# Side-chain replacements in a minibinder against Ycf3

Target, photosystem I assembly protein Ycf3: MSRSQKNDNFIDKTFTILADVLVKLLPTSQNAKKAFSYYREGMAAQAEGEYAQALESYYHALEFEEDVIDRSYIIYNIGLIYASNGEDEQALEYYHQALELNPRLVQALNNIAVIYHKQGMTYQDEQLLQKAAAYWRKAIQLAPGQYLEAQNWLKNMV

Starting minibinder, 64 residues: MSEKEELIKILDEIAKRFGPDDPEVKIAAYLVRKVVGIKKAEPYLRKLLDLVKFRKERREKREQ

Backbone model:
């Protein structure tokens, strides 16, 4: 009851019903069903700001998730939690781990750039700003038409 | 274009427009990656993607 109410505030009930039907159509594996259940649970907890619970759920999802690309998205979400908590160095570690599994994970590239840009602006560190630029150029190359604010910043960069 | 390719394109458009970090978008993306190409799943995937698009478009209008 209480868990169902928390999930209702986060995700539409019709969406949940459709997702549950699709999970039942997975061709094989209790592992895939468990991985999805923990992934959804982690995202619900993260959306509510329950970061300890979200991390626990994501680590359980990784125990069962066998697909390299889907593992990369779970690891990326762990990075998001650390970034939301102001723990930028730990967030960077997880974003890089996600990119090792999925070099085309544009969201991780952008978020690495955001961290380096923030640090570069705060400390007036040109090397950090150049790192941010490099990551944003790669993100924009992979996802043209996205990250328009980053594109504008790059145009004005010396 | 196959139904698989069309569903993937619809997902990509939703993620680009509404943000790839949105929880419903992330769940939809996960499910598409797992079951696209399974004929029984395709009508449900389309309904899921249409629902996400409808809900996010309504939210977008209220915030404008």
């Amino acid at each position: 009851m209480s868990r169902s109410q928390k999930n209702d505030n986060f995700i539409d009930k019709t969406f949940t019903i459709l997702a549950d039907v699709l999970v039942k159509l997975l061709p094989t594996s209790q592992n895939a069903k468990k991985a999805f259940s923990y992934y959804r649970e982690g995202m619900a907890a993260q959306a509510e700001g329950e970061y300890a619970q979200a991390l626990e759920s994501y680590y359980h999802a990784l125990e069962f998730e066998e697909d390299v690309i889907d593992r990369s998205y779970i690891i990326y979400n762990i990075g998001l939690i650390y970034a939301s908590n102001g723990e930028d160095e730990q967030a960077l570690e997880y974003y890089h781990q996600a990119l090792e599994l999925n070099p085309r994970l544009v969201q991780a590239l952008n978020n690495i750039a955001v961290i380096y840009h923030k640090q570069g602006m705060t400390y007036q560190d040109e090397q950090l700003l150049q790192k941010a630029a490099a990551y944003w150029r790669k993100a924009i190359q992979l996802a043209p038409g996205q990250y328009l604010e980053a594109q504008n910043w790059l145009k004005n960069m010396v | 274009m196959s139904e698989k390719e069309e569903l993937i394109k619809i997902l990509d458009e939703i993620a680009k427009r509404f943000g790839p970090d949105d929880p419903e978008v992330k769940i939809a993306a996960y499910l598409v990656r797992k079951v696209v190409g399974i004929k029984k799943a395709e009508p449900y995937l389309r309904k899921l993607l249409d629902l996400v698009k409808f809900r996010k478009e309504r939210r977008e209008k209220r915030e404008q």

The site is a mostly helical surface of Ycf3. Binder helix 2 runs across target F36, Y39, R40 and M43, next to a polar stretch that includes target E65, D70, Y73 and N77. Binder helix 3 lies along a hydrophobic strip formed by target F15, L18 and L22, which binder I27 and L31 also reach from helix 2. The binder loop before helix 2 meets target Y76 and Q107.

All structures and binding outcomes described here come from computational models of the complex, not from measurement. Each mutant is made from the running best, initially the starting design, and is compared with it.

## Helix 2 and its neighbours

Mutant 1 combines Y30L, K34N and K47Y, and is predicted to bind far more weakly than the starting design. Before the change, binder Y30 rests against target F36, Y39 and D70 and hydrogen-bonds to E65. Binder K34 forms salt bridges with target E65 and D70, and binder K47 touches target L18. The mutant cannot be placed reliably, so its contacts are unknown, but losing both a hydroxyl and a positive charge beside these acidic residues is a plausible cost.

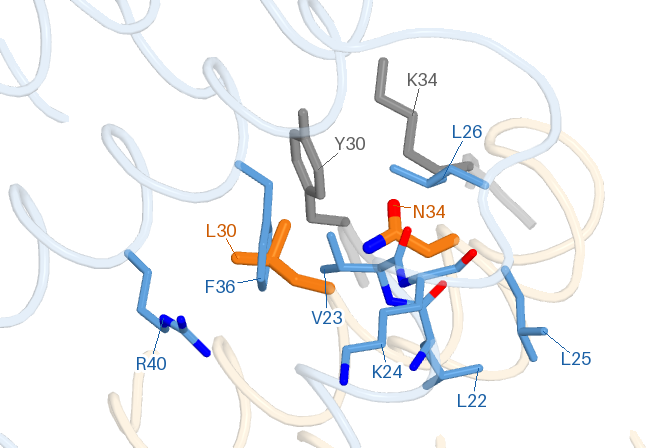
Y30L and K34N are laid onto the earlier pose near target L22, L26 and F36, with old side chains gray, new ones orange and target residues blue. Here and below, any dashes link polar atoms that lie close in one sampled model; only those that persist from model to model count as bonds in the text.

Mutant 2, with Y30F, Y44R and L51S, comes out far behind in the prediction and gives no trustworthy model of the complex. Phenylalanine keeps the ring at binder position 30 but lacks the hydroxyl that bonds to target E65. The other replacements put polar groups where binder Y44 covers target V21 and L22 and where binder L51 covers target T14 and F15. Any of the three could contribute.

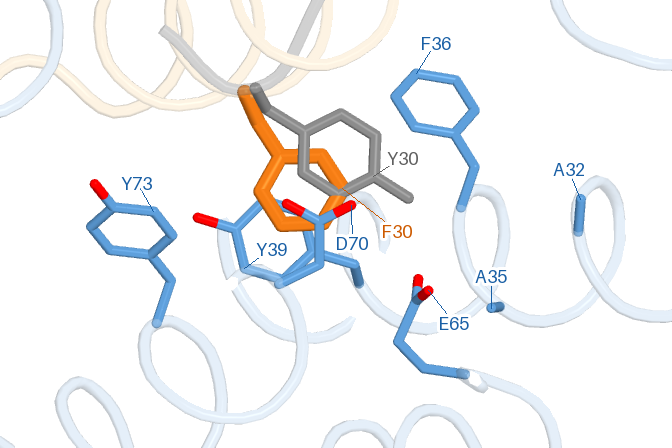
Y30F is shown with target F36, Y39, E65 and D70.

Mutant 3 carries E24R, Y30K and R33F and is a much poorer predicted binder. In the starting design, binder E24 lies against target I11 and F15 and hydrogen-bonds to the D12 backbone, while binder R33 pairs with target D70. The mutant reverses the first charge, removes the second and takes the ring away from position 30. Its placement is uncertain, and these effects cannot be separated.

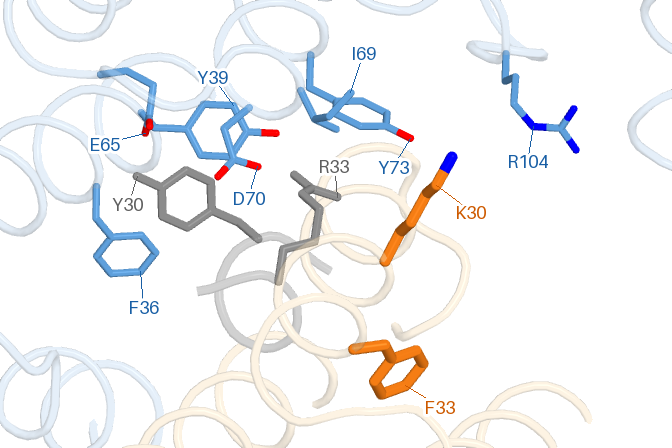
Y30K and R33F are laid onto the earlier pose among target F36, Y39, D70 and Y73.

In mutant 4, D21N, P23I and A28E are together predicted to weaken binding greatly. Binder D21 originally hydrogen-bonds to target Y76, binder P23 touches target F10, and binder A28 only grazes target F15. No dependable complex emerges. One possibility is that glutamate at position 28 brings a charge too close to the hydrophobic strip.

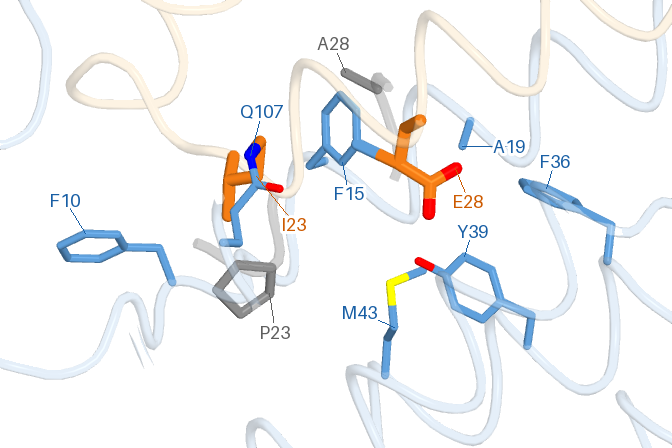
A28E and P23I are shown with target F10, F15, F36 and M43.

Mutant 5, the single replacement A29R, is predicted to bind more tightly and becomes the running best. The alanine makes no lasting contact, whereas the arginine reaches the ring of target Y73. Binder R33 leaves that ring, settles against target I69 and gains a salt bridge with target D67. Farther away, binder R58 gains a salt bridge with target D8. The benefit probably comes from covering the tyrosine with a long side chain while the neighbouring arginine engages more of the acidic surface.

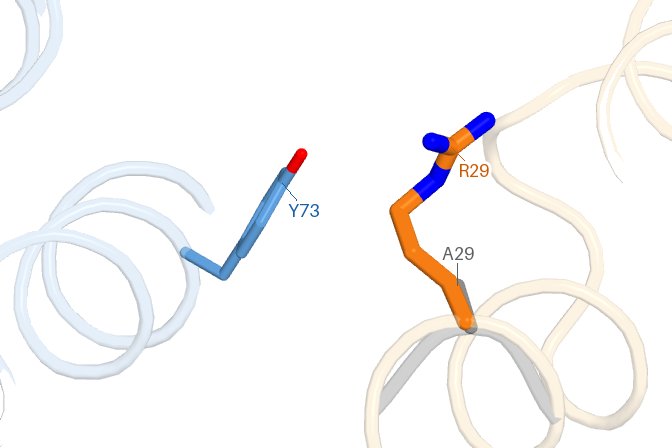
A29R is shown beside target Y73.

Mutant 6 adds P23F, K26Q, I38E and R58K and comes out ahead in the prediction, so all four are carried forward with R29. Binder P23 only brushes target M43 in mutant 5, but F23 lies against target R40, M43 and A44. Binder Q26 keeps the lysine's contacts with target M43 and N77 and adds a hydrogen bond to Y39, as suits an amide that can both donate and accept. Binder position 38 trades a faint contact with target L25 for one with P27, and position 58 loses its salt bridge to target D8.

The binder also shifts. Its R29 gains a hydrogen bond to target Y39, and its D21 and K40 reach target L80 and P27, respectively. Among the losses is the bond from binder Y30 to target E65. No single replacement can be credited with the net gain.

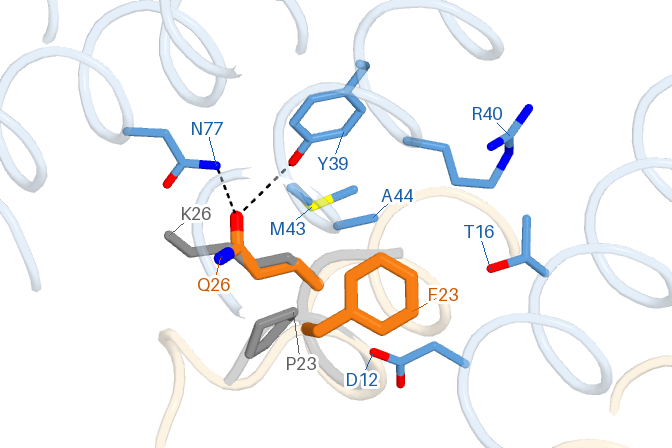
K26Q and P23F are shown with target Y39, R40, M43, A44 and N77.

## Helix 3 and the adjoining face of helix 2

Mutant 7 makes the charge-preserving replacements K53R, K58R and R62K and is a poorer predicted binder than the running best. None of these binder positions holds a steady contact beforehand. Afterwards, R53 still has none, R58 skims target D8 and D12, and K62 forms a salt bridge with target D8. The contacts do not explain the decline.

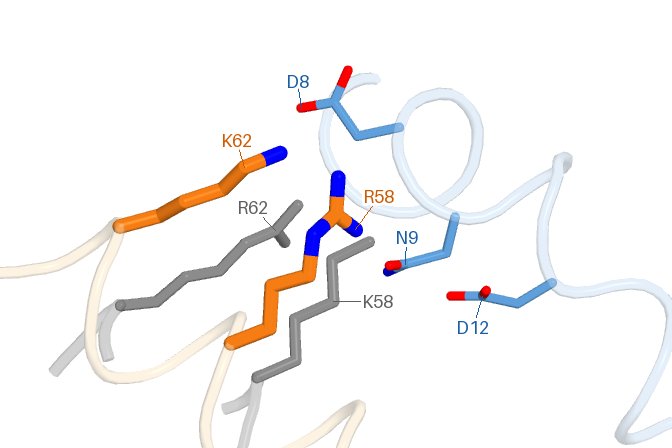
R62K and K58R are shown near target D8, N9 and D12, with the old binder laid onto the new pose.

Mutant 8, with F23W, Y30L, K34Y and R55W, is predicted to bind far more weakly. Binder W23 keeps target M43 and A44 but loses R40, and binder W55 touches target F15 as the arginine does. Binder L30 and Y34 both give up target D70 and turn toward target V23 and nearby residues. The binder moves, and its D21 loses target Y76. New nonpolar contacts apparently fail to make up for the lost salt bridge and hydrogen bond.

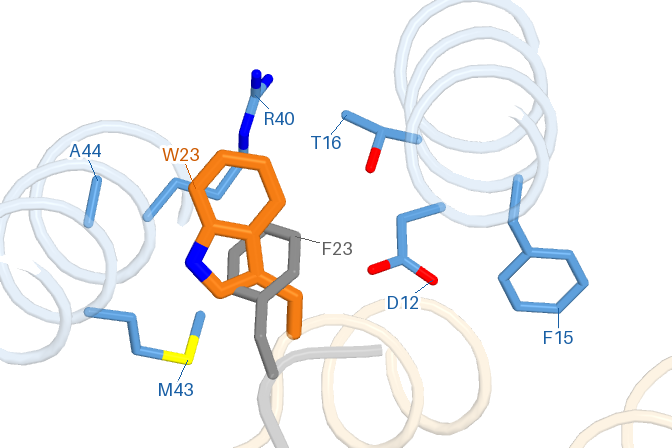
F23W is shown with target R40, M43 and A44.

Mutant 9 combines L31D, K47F and L51I and falls far behind in the prediction, with no reliable placement. In the running best, binder L31 sits against target A19 and L22, binder L51 meets target F15 and L18, and binder K47 has no stable partner. Burying aspartate on a nonpolar surface is costly, which makes L31D a likely cause, although it is not tested alone.

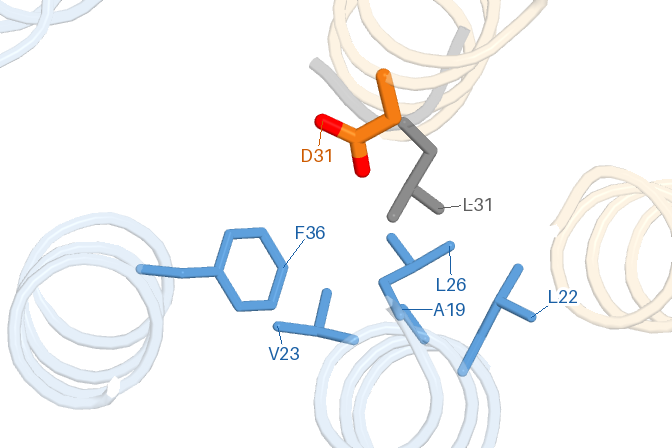
L31D is laid onto the earlier pose near target A19, L22 and F36.

In mutant 10, K47F alone is predicted to weaken binding. The phenylalanine reaches target T14 and L18, which the lysine does not, but the binder shifts. Some earlier contacts return, including the bond from binder Y30 to target E65. Meanwhile binder F23 loses target R40, binder K40 loses target P27, and binder Y44 loses a hydrogen bond to the target L25 backbone. The local gain seems to be outweighed by this rearrangement.

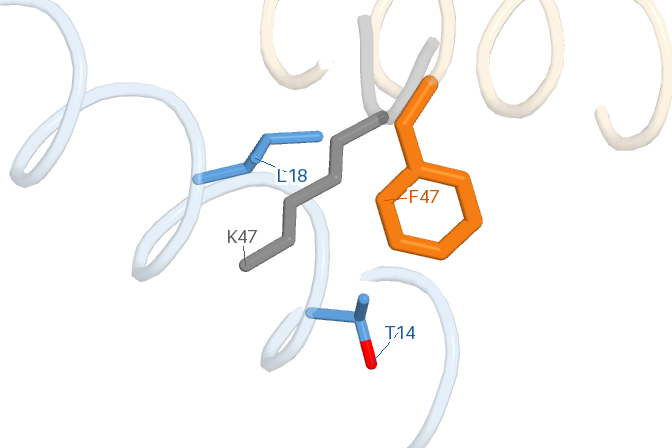
K47F is shown with target T14 and L18, with the old binder laid onto the new pose.

## The surface around target Y39 and M43

Mutant 11 carries K9E, F23P, Q26R and R29A and is a far poorer predicted binder. Binder K9 has no regular contact with the target. The other replacements remove the ring that lies on target M43, the amide that bonds to target Y39 and N77, and the arginine that meets target Y39 and Y73. The modelled complex is too uncertain to interpret, but disturbing both partners of target Y39 may be important.

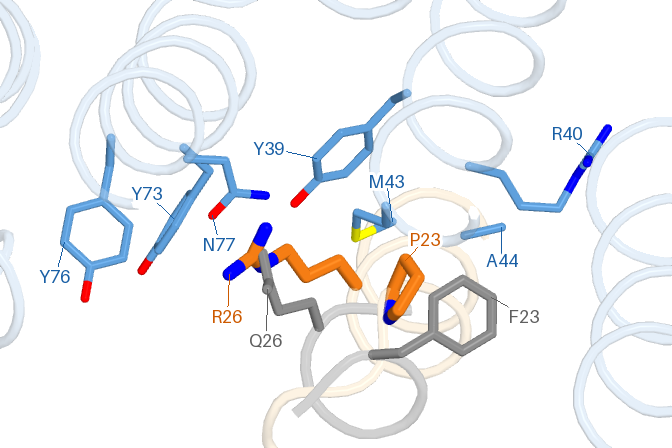
F23P and Q26R are laid onto the earlier pose among target Y39, R40, M43 and N77.

Mutant 12, F23P alone, leaves predicted binding about unchanged, and the running best keeps F23. Proline retains target M43 and touches I11 instead of R40 and A44. Elsewhere, binder Y30 gains a hydrogen bond to the target A32 backbone and binder L31 loses target L22. The ring at position 23 thus appears dispensable, and its removal alone does not account for mutant 11.

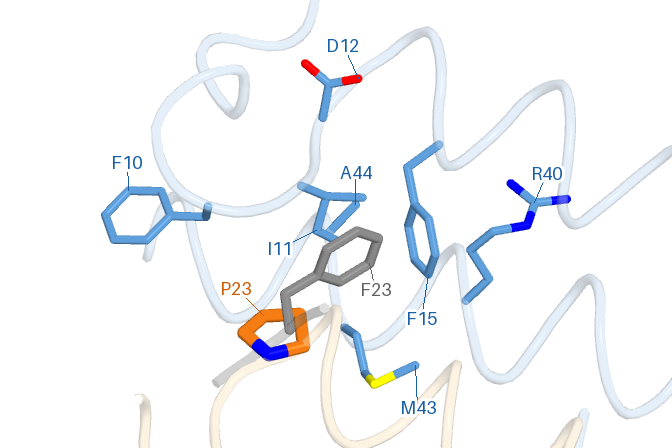
F23P is shown with target I11, R40, M43 and A44.

Mutant 13, with P20Q, F23Y, R29M and L31K, is predicted to bind much more weakly and has no well-defined position on the target. It alters binder P20, which touches target Q107, adds a hydroxyl at position 23 and removes the group with which binder R29 bonds to target Y39. Like mutant 9, it also places a charge where binder L31 meets target A19 and L22. This suggests that neither charge suits position 31, though both mutants carry other replacements.

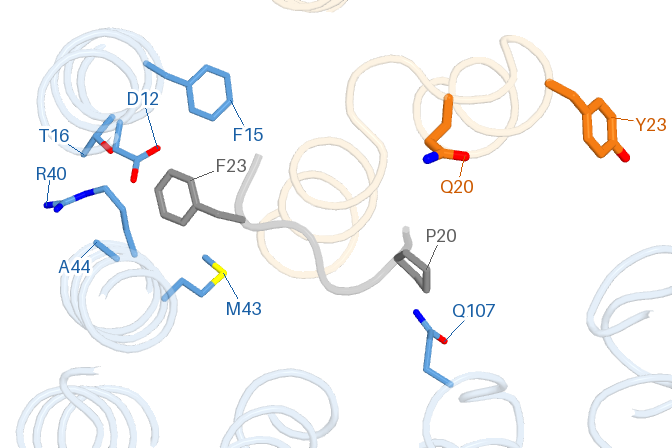
F23Y and P20Q are laid onto the earlier pose near target R40, M43, A44 and Q107.

In mutant 14, the single replacement Q26W is predicted to weaken binding greatly. Binder Q26 lies against target M43 and hydrogen-bonds to Y39 and N77. With tryptophan, no credible complex is obtained. The rigid indole is probably too bulky for this space and unable to reproduce the amide's bonds.

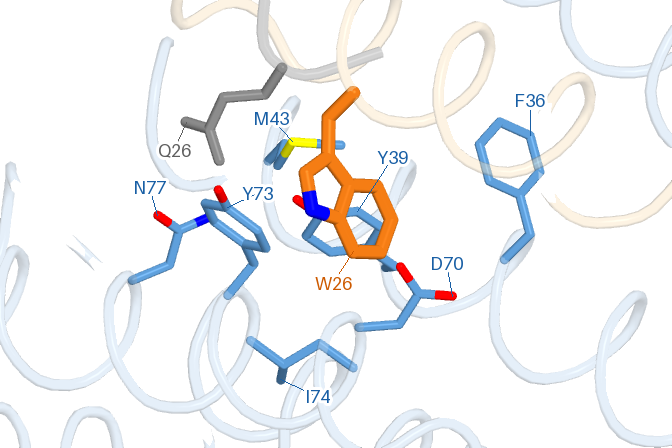
Q26W is laid onto the earlier pose among target Y39, M43, Y73 and N77.

Mutant 15 combines P20V, Q26M and R55M and comes out far behind in the prediction. Binder V20 still touches target Q107, and binder M55 keeps target F15 while adding I11. Binder M26 stays on target M43 but makes no hydrogen bond to Y39 or N77, and the binder shifts much as in mutant 10. Since methionine is close to glutamine in size, the result hints that position 26 needs polarity as well as fit, although the other replacements may contribute.

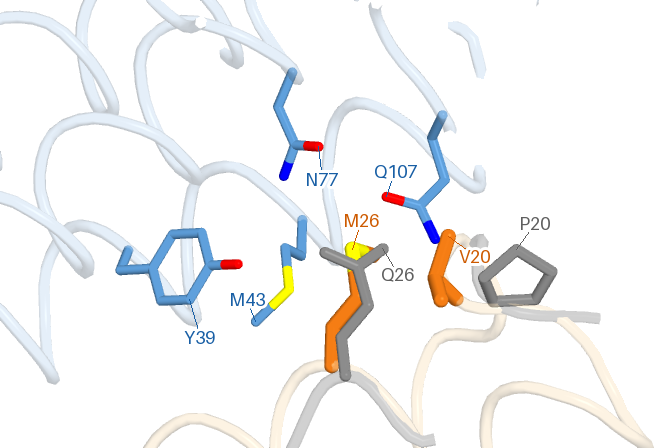
Q26M and P20V are shown with target Y39, M43, N77 and Q107.

Mutant 16, with I10K, F23P and R29A, is a much poorer predicted binder. Binder P23 only grazes target M43, and binder A29 loses target Y39 and Y73. In the shifted complex, binder R33 also gives up target D67 and I69, the contacts it gains in mutant 5. Because F23P alone is about neutral, the loss of R29 is the likeliest explanation. Binder position 10 has no steady target contact in either form, but lysine there could disturb the binder's own fold.

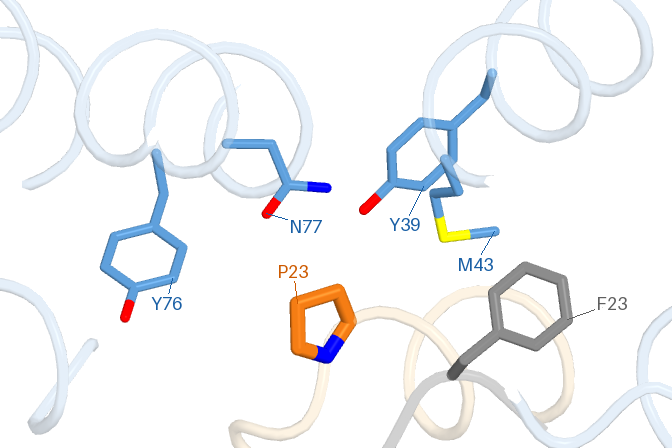
F23P is shown near target Y39, M43, Y76 and N77, with the old binder laid onto the new pose.

## Helix 3 along the hydrophobic strip

Mutant 17 carries K47F, R55Y and R62K and is predicted to bind more tightly, so all three enter the running best. Binder F47 lies against target L18 and L22, where the lysine has no steady partner. Binder Y55 takes over the arginine's contact with target F15, and position 62 remains free. Binder Y44 loses target L26 and its bond to the target L25 backbone.

Aromatic side chains plausibly cover this strip well, but the effect depends on context. K47F alone is unfavorable, and in that mutant its ring meets target T14 and L18 in a shifted complex. R62K also appears in unfavorable mutant 7, and another aromatic at position 55 appears in mutant 8. R55Y is not tested alone, so the gain belongs to the combination.

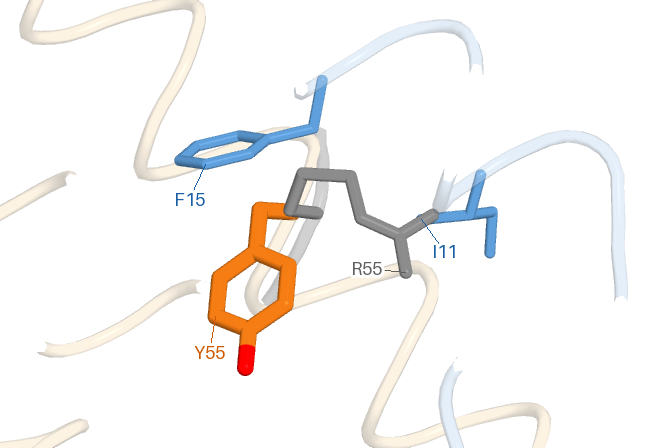
R55Y is shown with target I11 and F15.

## The whole interface

Mutant 17 is the best design overall. It carries P23F, K26Q, A29R, I38E, K47F, R55Y, R58K and R62K, and is predicted to bind far more tightly than the starting design, with a confidently modelled interface.

Final sequence: MSEKEELIKILDEIAKRFGPDDFEVQIARYLVRKVVGEKKAEPYLRFLLDLVKFYKEKREKKEQ

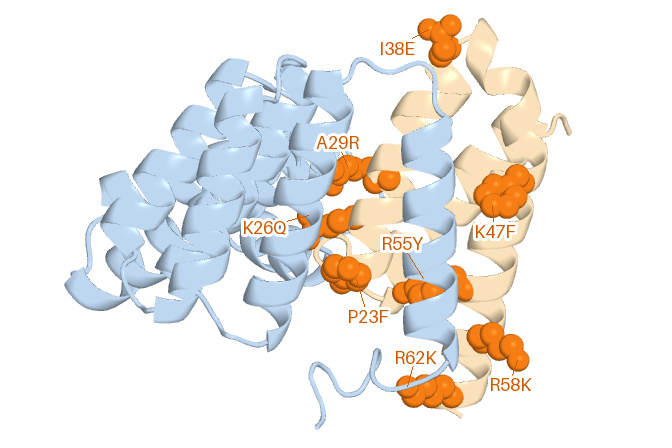
The final complex is shown with the target pale blue, the binder pale orange and the side chains that differ from the start as orange spheres.

The predictions favor a binder whose helix 2 matches the polar part of the site. The clearest preferences are arginine at position 29, against target Y39 and Y73, and a slender hydrogen-bonding side chain such as glutamine at position 26, between target Y39 and N77. Positive charges at binder positions 33 and 34 complement the acidic patch at target D67 and D70. Binder Y30 covers target F36, and binder D21 bonds to target Y76. Every mutant that alters position 21, 30, 33 or 34 falls far behind, though always with other replacements present.

Along target F15, L18, A19 and L22, the predictions favor nonpolar cover from binder I27, L31, Y44, L48 and L51, with F47 and Y55 introduced together alongside K62. Binder position 23 accepts either phenylalanine or proline. The models argue against tryptophan at position 26 and, less directly, against losing polarity there, charging position 31 or removing the basic residues that face the acidic patch. They also give no reason to pursue an added contact for its own sake, since a new salt bridge or ring contact can accompany weaker predicted binding overall.